User: The target is the MoaD/ThiS family protein from Heimdallarchaeum.

Target sequence: MNIKEYAALQILFHPSIPISQKKMEKRVKKGLTIGQALIETLKENEEAFNYLVKNEKIRPGFLILNNKIELKTTGKLESKIEGDLTIRIIPISHGG

Starting nanobody, numbered sequentially along the chain: EVQLVESGGGLVQAGGSLRLSCVASGIGVEDLFIAWYRQPPGNERDWVATILGKYILYADSVKGRFTVSRDNAKNTLYLQMNSLEPEDTATYYCWDDFSDIWGQGTLVTVSS

The predicted pose of the binder on its target:
């Protein structure tokens, strides 16, 4: 088995998101885009998928952060996964 | 390293107000992903509010009564708590999500 073909993707949901599980983790194949890996991982939790995803994309109204970088507005969702990463999903409400 | 210190807790009657402070060091407050949490006696920590850049989020239980603000010159975040109720009694913590650093907490007691 070539364990180096995969990376750990952790998703942390902001507490204001009404999803029972506040984090998810999945090993994803390197070479997927971050956006592709997010959607594949979210599909494993029907509650999260229905709340966050439409038409194979994260719905408007959420920030998607890798560390301090917002991935939607910087175009980084199209970047390839090359190592382990932690993605934070935060709803935008009042003032944003 | 990031350090957070809360202050401003105390005893207040129902209907009253308090302002909590969270003084940060090691990073500018304008760059923080800070949340306020509270831990009622004998219970787990509950999320209260979040500030991330220009975005401010509140738990439904405090919306309209609590306000988060920041003073960049003092590197301080504030939690203004109005119309306090006995169920607001808790130890209040600030937390930086990016560094996973918690303050020591400040106790708020709301008497009826």
């Amino acid at each position: 088995m070539n364990i180096k073909e995969y990376a750990a993707l952790q998703i942390l949901f902001h507490p204001s998101i009404p999803i029972s599980q506040k984090k998810m983790e999945k090993r994803v194949k390197k070479g997927l885009t971050i956006g592709q890996a997010l959607i594949e991982t979210l599909k494993e939790n029907e509650e999260a998928f229905n709340y966050l995803v439409k038409n194979e994309k994260i719905r408007p109204g959420f920030l998607i952060l890798n560390n301090k970088i917002e991935l939607k507005t910087t175009g980084k969702l199209e970047s390839k996964i090359e190592g382990d990463l932690t993605i934070r999903i935060i709803p935008i409400s009042h003032g944003g | 390293e990031v350090q957070l210190v809360e202050s401003g807790g105390g005893l207040v009657q129902a209907g009253g107000s308090l302002r909590l402070s969270c003084v940060a060091s090691g990073i500018g407050v304008e760059d923080l992903f800070i949340a306020w949490y509270r831990q009622p006696p004998g219970n787990e920590r509950d999320w209260v509010a979040t500030i991330l850049g220009k975005y401010i989020l509140y738990a439904d239980s405090v919306k309209g009564r609590f306000t988060v603000s920041r003073d960049n010159a003092k590197n301080t975040l504030y939690l203004q708590m109005n119309s306090l109720e006995p169920e607001d009694t808790a130890t209040y913590y600030c937390w930086d999500d990016f560094s996973d650093i918690w303050g020591q907490g400040t106790l708020v007691t709301v008497s009826s």

Reply: Every structure and binding outcome here comes from computation, and none has been measured.

User: How does replacing the binder's phenylalanine 33 with methionine affect affinity for the target?

Reply: The variant is predicted to outperform the starting design and becomes the reference. In CDR1, Phe33 lies against the target's His14, Arg88 and Ile90, whereas Met33 touches only Ile90. Fewer contacts do not explain a gain, though a flexible chain may fit this spot more comfortably than a rigid ring.

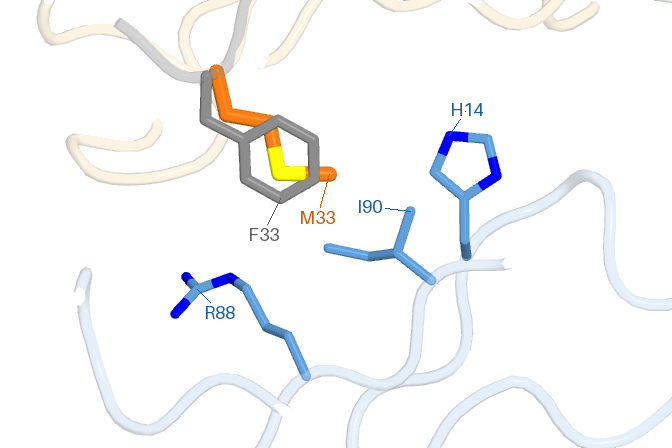
Phenylalanine 33 to methionine, with the old side chain gray, the new one orange and the target's His14, Arg88 and Ile90 blue. In every panel, a dashed line is a polar contact in that particular model; only those that persist from model to model count as bonds in the text.

User: Is glycine 53 to arginine a favourable replacement?

Reply: Yes, it is predicted to be favourable, and this variant is the new reference. Gly53 in CDR2 makes no lasting contact, while Arg53 hydrogen bonds to the backbone of the target's Lys68. That added anchor probably accounts for the gain.

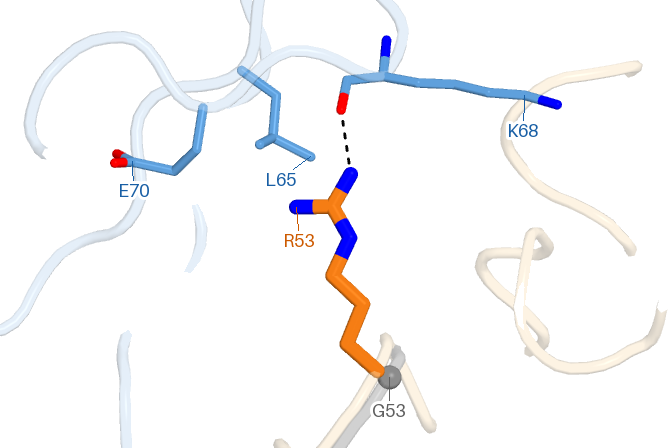
Glycine 53 to arginine, beside the target's Leu65, Lys68 and Glu70.

User: Is binding diminished with leucine 57 to proline?

Reply: Yes, predicted binding is greatly diminished. Leu57 in CDR2 rests on the target's His14 and Pro91, but with proline the complex cannot be placed reliably. Proline restricts the backbone and lacks an amide hydrogen, so it may distort this stretch of the binder.

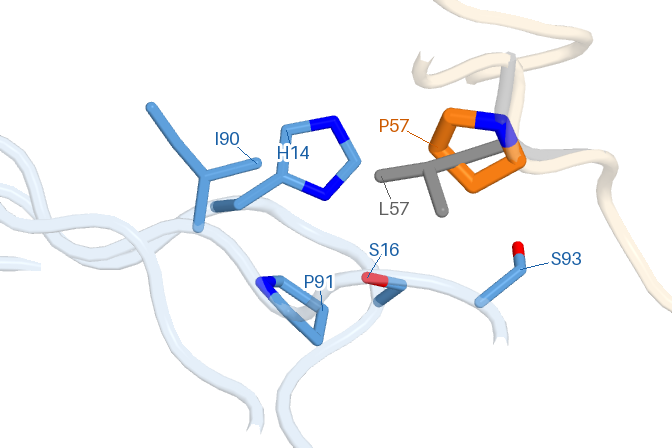
Leucine 57 to proline, overlaid on the earlier design's pose near the target's His14, Ile90 and Pro91.

User: How does tyrosine 55 to isoleucine compare with the reference?

Reply: It matches the reference closely in predicted affinity and is not carried forward. Tyr55 in CDR2 covers the target's Leu63 and Ile92, while Ile55 keeps only Leu63. A sizeable nonpolar group against Leu63 seems to be enough.

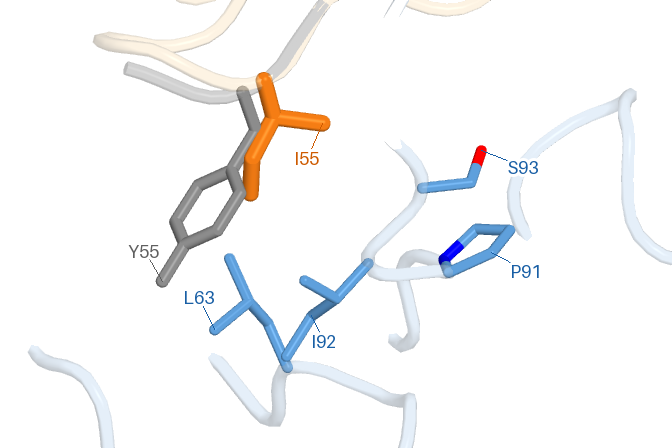
Tyrosine 55 to isoleucine, near the target's Leu63 and Ile92.

User: Is phenylalanine 98 to isoleucine favourable?

Reply: No, it is predicted to be strongly unfavourable. In the reference, Phe98 of CDR3 nestles against the target's Leu65, Lys68 and Arg88, whose carbon chains suit an aromatic face. Ile98 retains only Lys68, suggesting that a shorter, branched side chain cannot span the site.

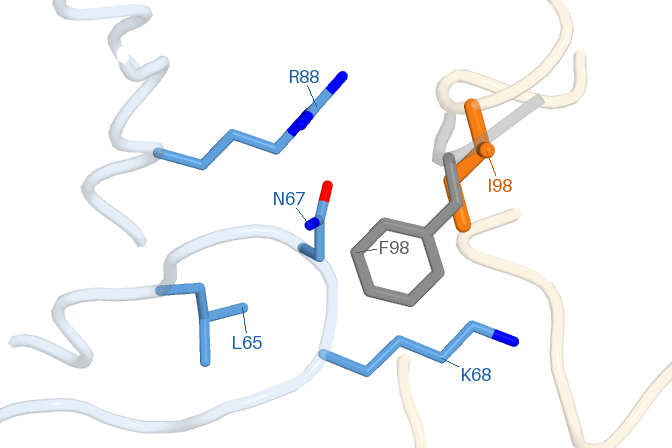
Phenylalanine 98 to isoleucine, among the target's Leu65, Asn67, Lys68 and Arg88.

User: Is binding diminished with phenylalanine 98 to tyrosine?

Reply: Yes, it is computed to be diminished, though less severely than with isoleucine. Tyr98 still meets the target's Lys68 and Arg88 but loses Leu65. The added hydroxyl may shift the ring away from that nonpolar partner.

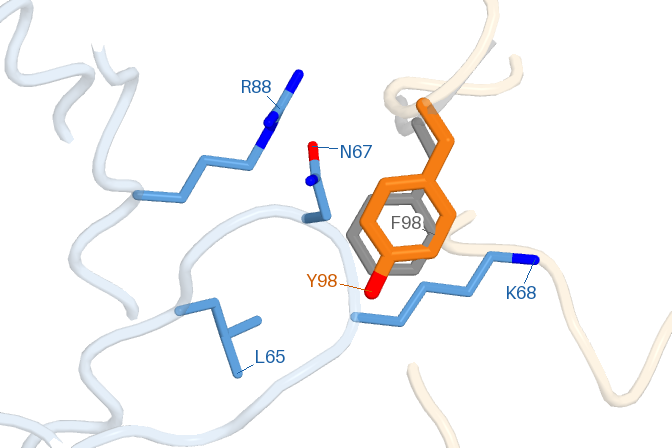
Phenylalanine 98 to tyrosine, with the target's Leu65, Lys68 and Arg88.

User: How does leucine 57 to tryptophan compare with the reference?

Reply: Its predicted affinity falls far short. Trp57 keeps leucine's contacts with the target's His14 and Pro91, adds Ile90 and hydrogen bonds to the Pro91 backbone. These richer contacts do not explain the loss; the bulky ring may strain the surrounding fit.

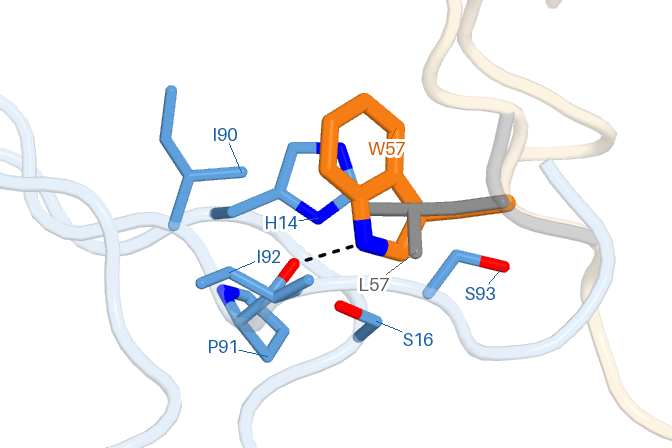
Leucine 57 to tryptophan, beside the target's His14, Ile90 and Pro91.

User: Is it favourable to combine aspartate 31 to glutamate, isoleucine 34 to leucine, leucine 52 to isoleucine and leucine 57 to isoleucine?

Reply: Yes, the predictions favour the combination, and all four replacements enter the reference. In CDR1, residue 31 only grazes the target's Lys68 before and after, and residue 34 makes no steady contact in either form. In CDR2, Leu52 merely brushes the target's Leu63, Leu65 and Ile90, whereas Ile52 sits firmly on Leu63 and Leu65. Ile57 keeps His14 but gives up Pro91. Closer nonpolar packing at 52 is a plausible contributor, but no single replacement can be credited.

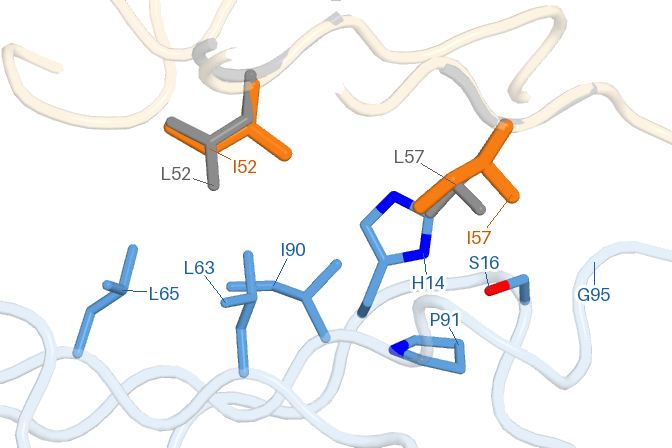
Leucine 52 to isoleucine and leucine 57 to isoleucine, near the target's His14, Leu63, Leu65 and Pro91.

User: Is binding diminished with arginine 53 to lysine?

Reply: No, predicted binding is essentially unchanged, and the reference keeps arginine. Lys53 makes the same hydrogen bond to the backbone of the target's Lys68, so either long, positively charged donor appears to serve.

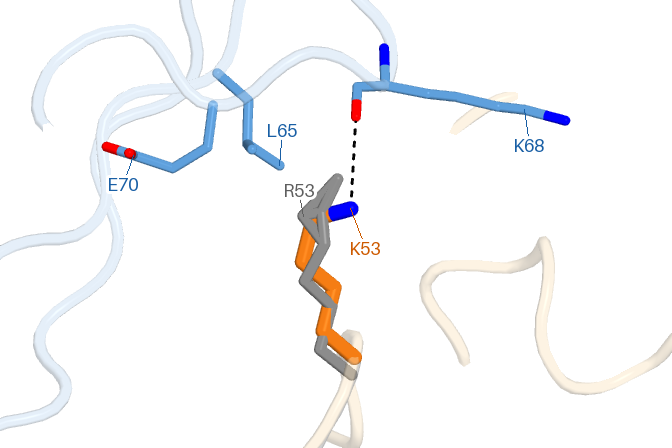
Arginine 53 to lysine, with the target's Leu65, Lys68 and Glu70.

User: How does aspartate 97 to glutamate compare with the reference?

Reply: It is expected to fall short. Asp97 in CDR3 engages the target's Arg88 through packing, a salt bridge and a backbone hydrogen bond. Glu97 keeps the packing and salt bridge but loses the hydrogen bond, and the binder's neighbouring Phe98 trades Arg88 for the target's Asn67. The extra methylene probably nudges the loop out of place.

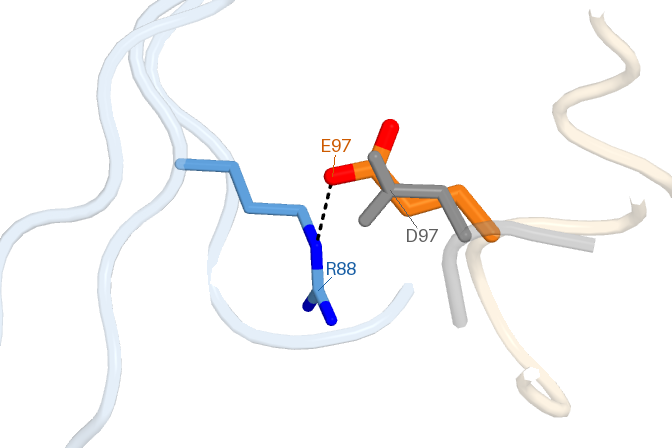
Aspartate 97 to glutamate, facing the target's Arg88.

User: Is phenylalanine 98 to asparagine favourable?

Reply: No, it is modelled as strongly unfavourable. Phe98 bridges the target's Leu65, Lys68 and Arg88, while the Asn98 variant yields no dependable arrangement of the complex. A small polar amide presumably cannot replace the ring's broad nonpolar surface.

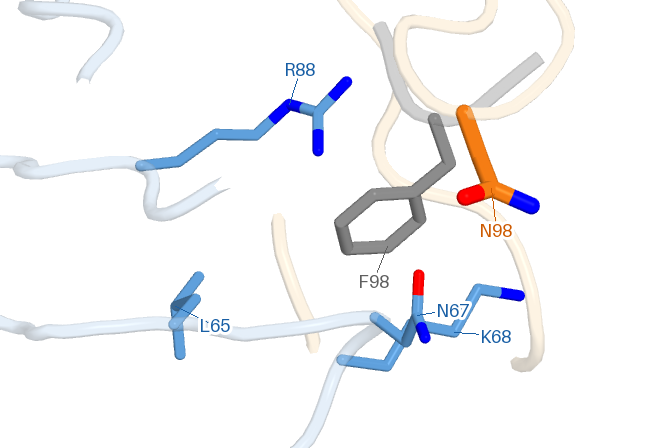
Phenylalanine 98 to asparagine, near the target's Leu65, Asn67, Lys68 and Arg88.

User: Is binding diminished with aspartate 97 to tyrosine?

Reply: Yes, predicted binding drops sharply. The salt bridge and backbone hydrogen bond to the target's Arg88 both disappear, and Tyr97 only skims His14, Pro15 and Arg88. Taken with the milder loss for glutamate, this suggests that both negative charge and short length matter.

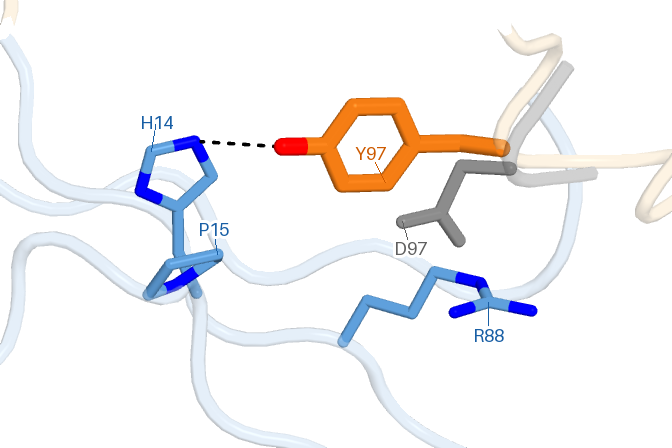
Aspartate 97 to tyrosine, beside the target's His14, Pro15 and Arg88.

User: How does glutamate 31 to tryptophan compare with the reference?

Reply: The two are closely matched in predicted affinity, so glutamate stays. Both side chains make only glancing contact with the target's Lys68. This position seems too peripheral for the lost charge or added bulk to count.

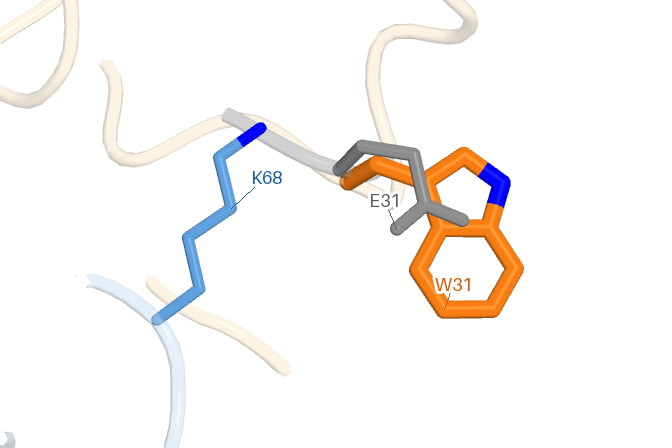
Glutamate 31 to tryptophan, near the target's Lys68.

User: Is it favourable to combine arginine 53 to tyrosine, isoleucine 57 to phenylalanine, tyrosine 58 to serine and aspartate 97 to threonine?

Reply: No, the set is predicted to be strongly unfavourable. In the reference, Arg53 bonds to the target's Lys68 backbone, Ile57 leans on His14 and Asp97 holds Arg88, while Tyr58 in CDR2 has no stable contact. The variant has no trustworthy binding pose. Removing the charge at 97 and putting a ring at 57 both echo earlier losses, but their effects cannot be separated here.

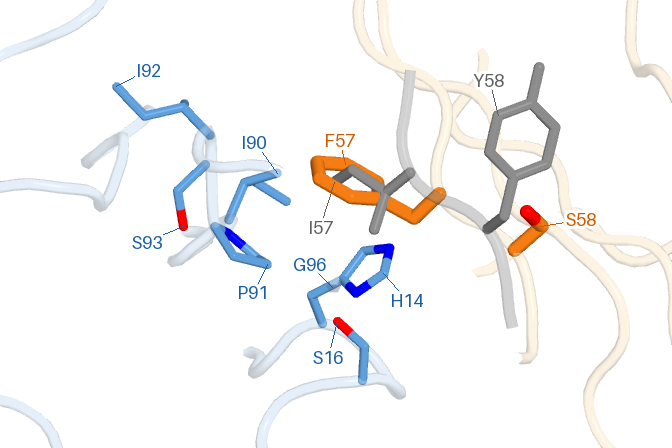
Isoleucine 57 to phenylalanine and tyrosine 58 to serine, near the target's His14, Ser16, Ile90 and Pro91.

User: Is binding diminished with tyrosine 55 to alanine?

Reply: Yes, it is predicted to be diminished. Ala55 still touches the target's Ile92 but no longer reaches Leu63. Isoleucine kept the opposite contact at no apparent cost, which points to Leu63 as the more important partner.

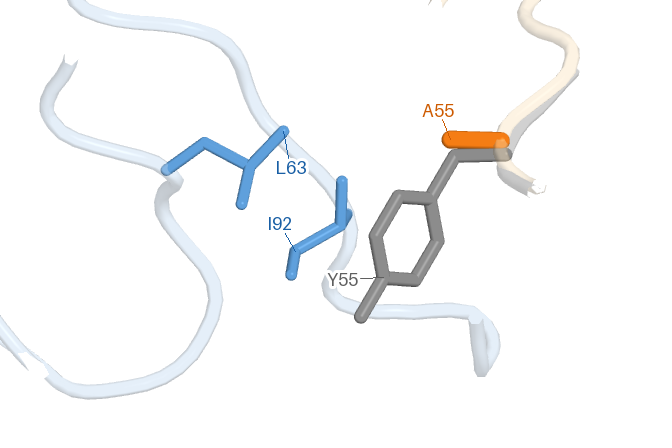
Tyrosine 55 to alanine, with the target's Leu63 and Ile92.

User: How does glutamate 31 to tyrosine compare with the reference?

Reply: Its computed affinity is about the same, and it is not adopted. Like glutamate and tryptophan, Tyr31 hardly meets the target's Lys68, again suggesting a tolerant spot at the rim of the interface.

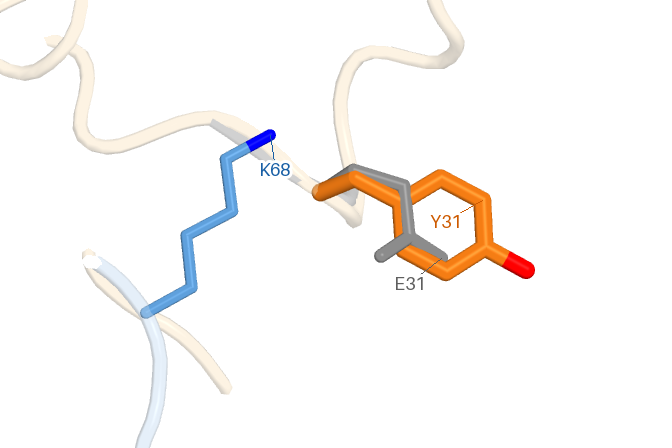
Glutamate 31 to tyrosine, beside the target's Lys68.

User: Is arginine 53 to glycine favourable?

Reply: No, it is predicted to be unfavourable. Restoring glycine removes the hydrogen bond to the backbone of the target's Lys68 and leaves no steady contact. This mirrors the earlier gain and supports the value of a long donor here.

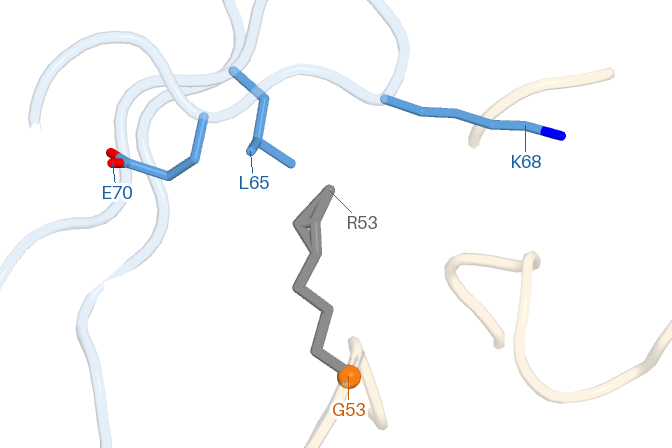
Arginine 53 to glycine, near the target's Leu65, Lys68 and Glu70.

User: Is binding diminished with tyrosine 55 to phenylalanine?

Reply: No, predicted binding stays about level, and the reference retains tyrosine. Phe55 covers the target's Leu63 and Ile92 just as Tyr55 does, so the hydroxyl appears dispensable.

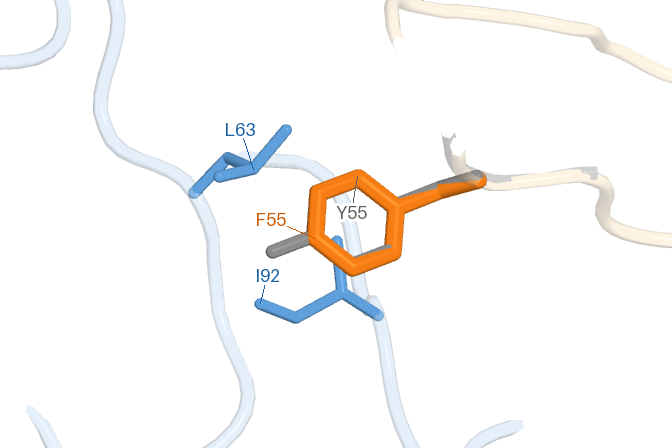
Tyrosine 55 to phenylalanine, against the target's Leu63 and Ile92.

User: Which design is best overall?

Reply: It is the reference carrying Glu31, Met33, Leu34, Ile52, Arg53 and Ile57. It is predicted to bind far better than the starting nanobody, with a confidently modelled interface.

Final sequence: EVQLVESGGGLVQAGGSLRLSCVASGIGVEELMLAWYRQPPGNERDWVATIIRKYIIYADSVKGRFTVSRDNAKNTLYLQMNSLEPEDTATYYCWDDFSDIWGQGTLVTVSS

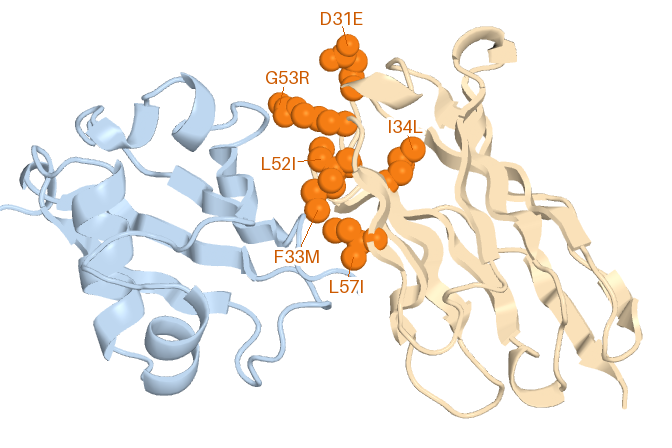
The whole final complex, with the target pale blue, the binder pale orange and side chains that differ from the start as orange spheres.

User: What does this target want from a binder?

Reply: The predictions favour nonpolar coverage of the target's Leu63, Leu65 and Ile90, secured by a few well-placed polar bonds. In CDR3, they favour aspartate at 97 to hold the target's Arg88, and phenylalanine at 98 to span Leu65, Lys68 and Arg88. Even glutamate at 97 or tyrosine at 98 costs predicted affinity.

In CDR2, they favour arginine or lysine at 53 for the target's Lys68 backbone, a sizeable hydrophobic residue at 55 for Leu63, and leucine or isoleucine at 57 against His14. Isoleucine at 52 fits Leu63 and Leu65, although it is only assessed in combination. In CDR1, methionine at 33 is preferred to phenylalanine beside the target's Ile90, while position 31 tolerates acidic and aromatic residues alike.

The binder's Trp47 also lies on the target's His14, Pro15 and Ser16, its Thr50 hydrogen bonds to His14, and its Lys63 bonds to the target's Gly95 backbone, but no variant tests their importance.

The predictions argue against glycine at 53, alanine at 55, proline or tryptophan at 57, losing the negative charge at 97 and losing the ring at 98.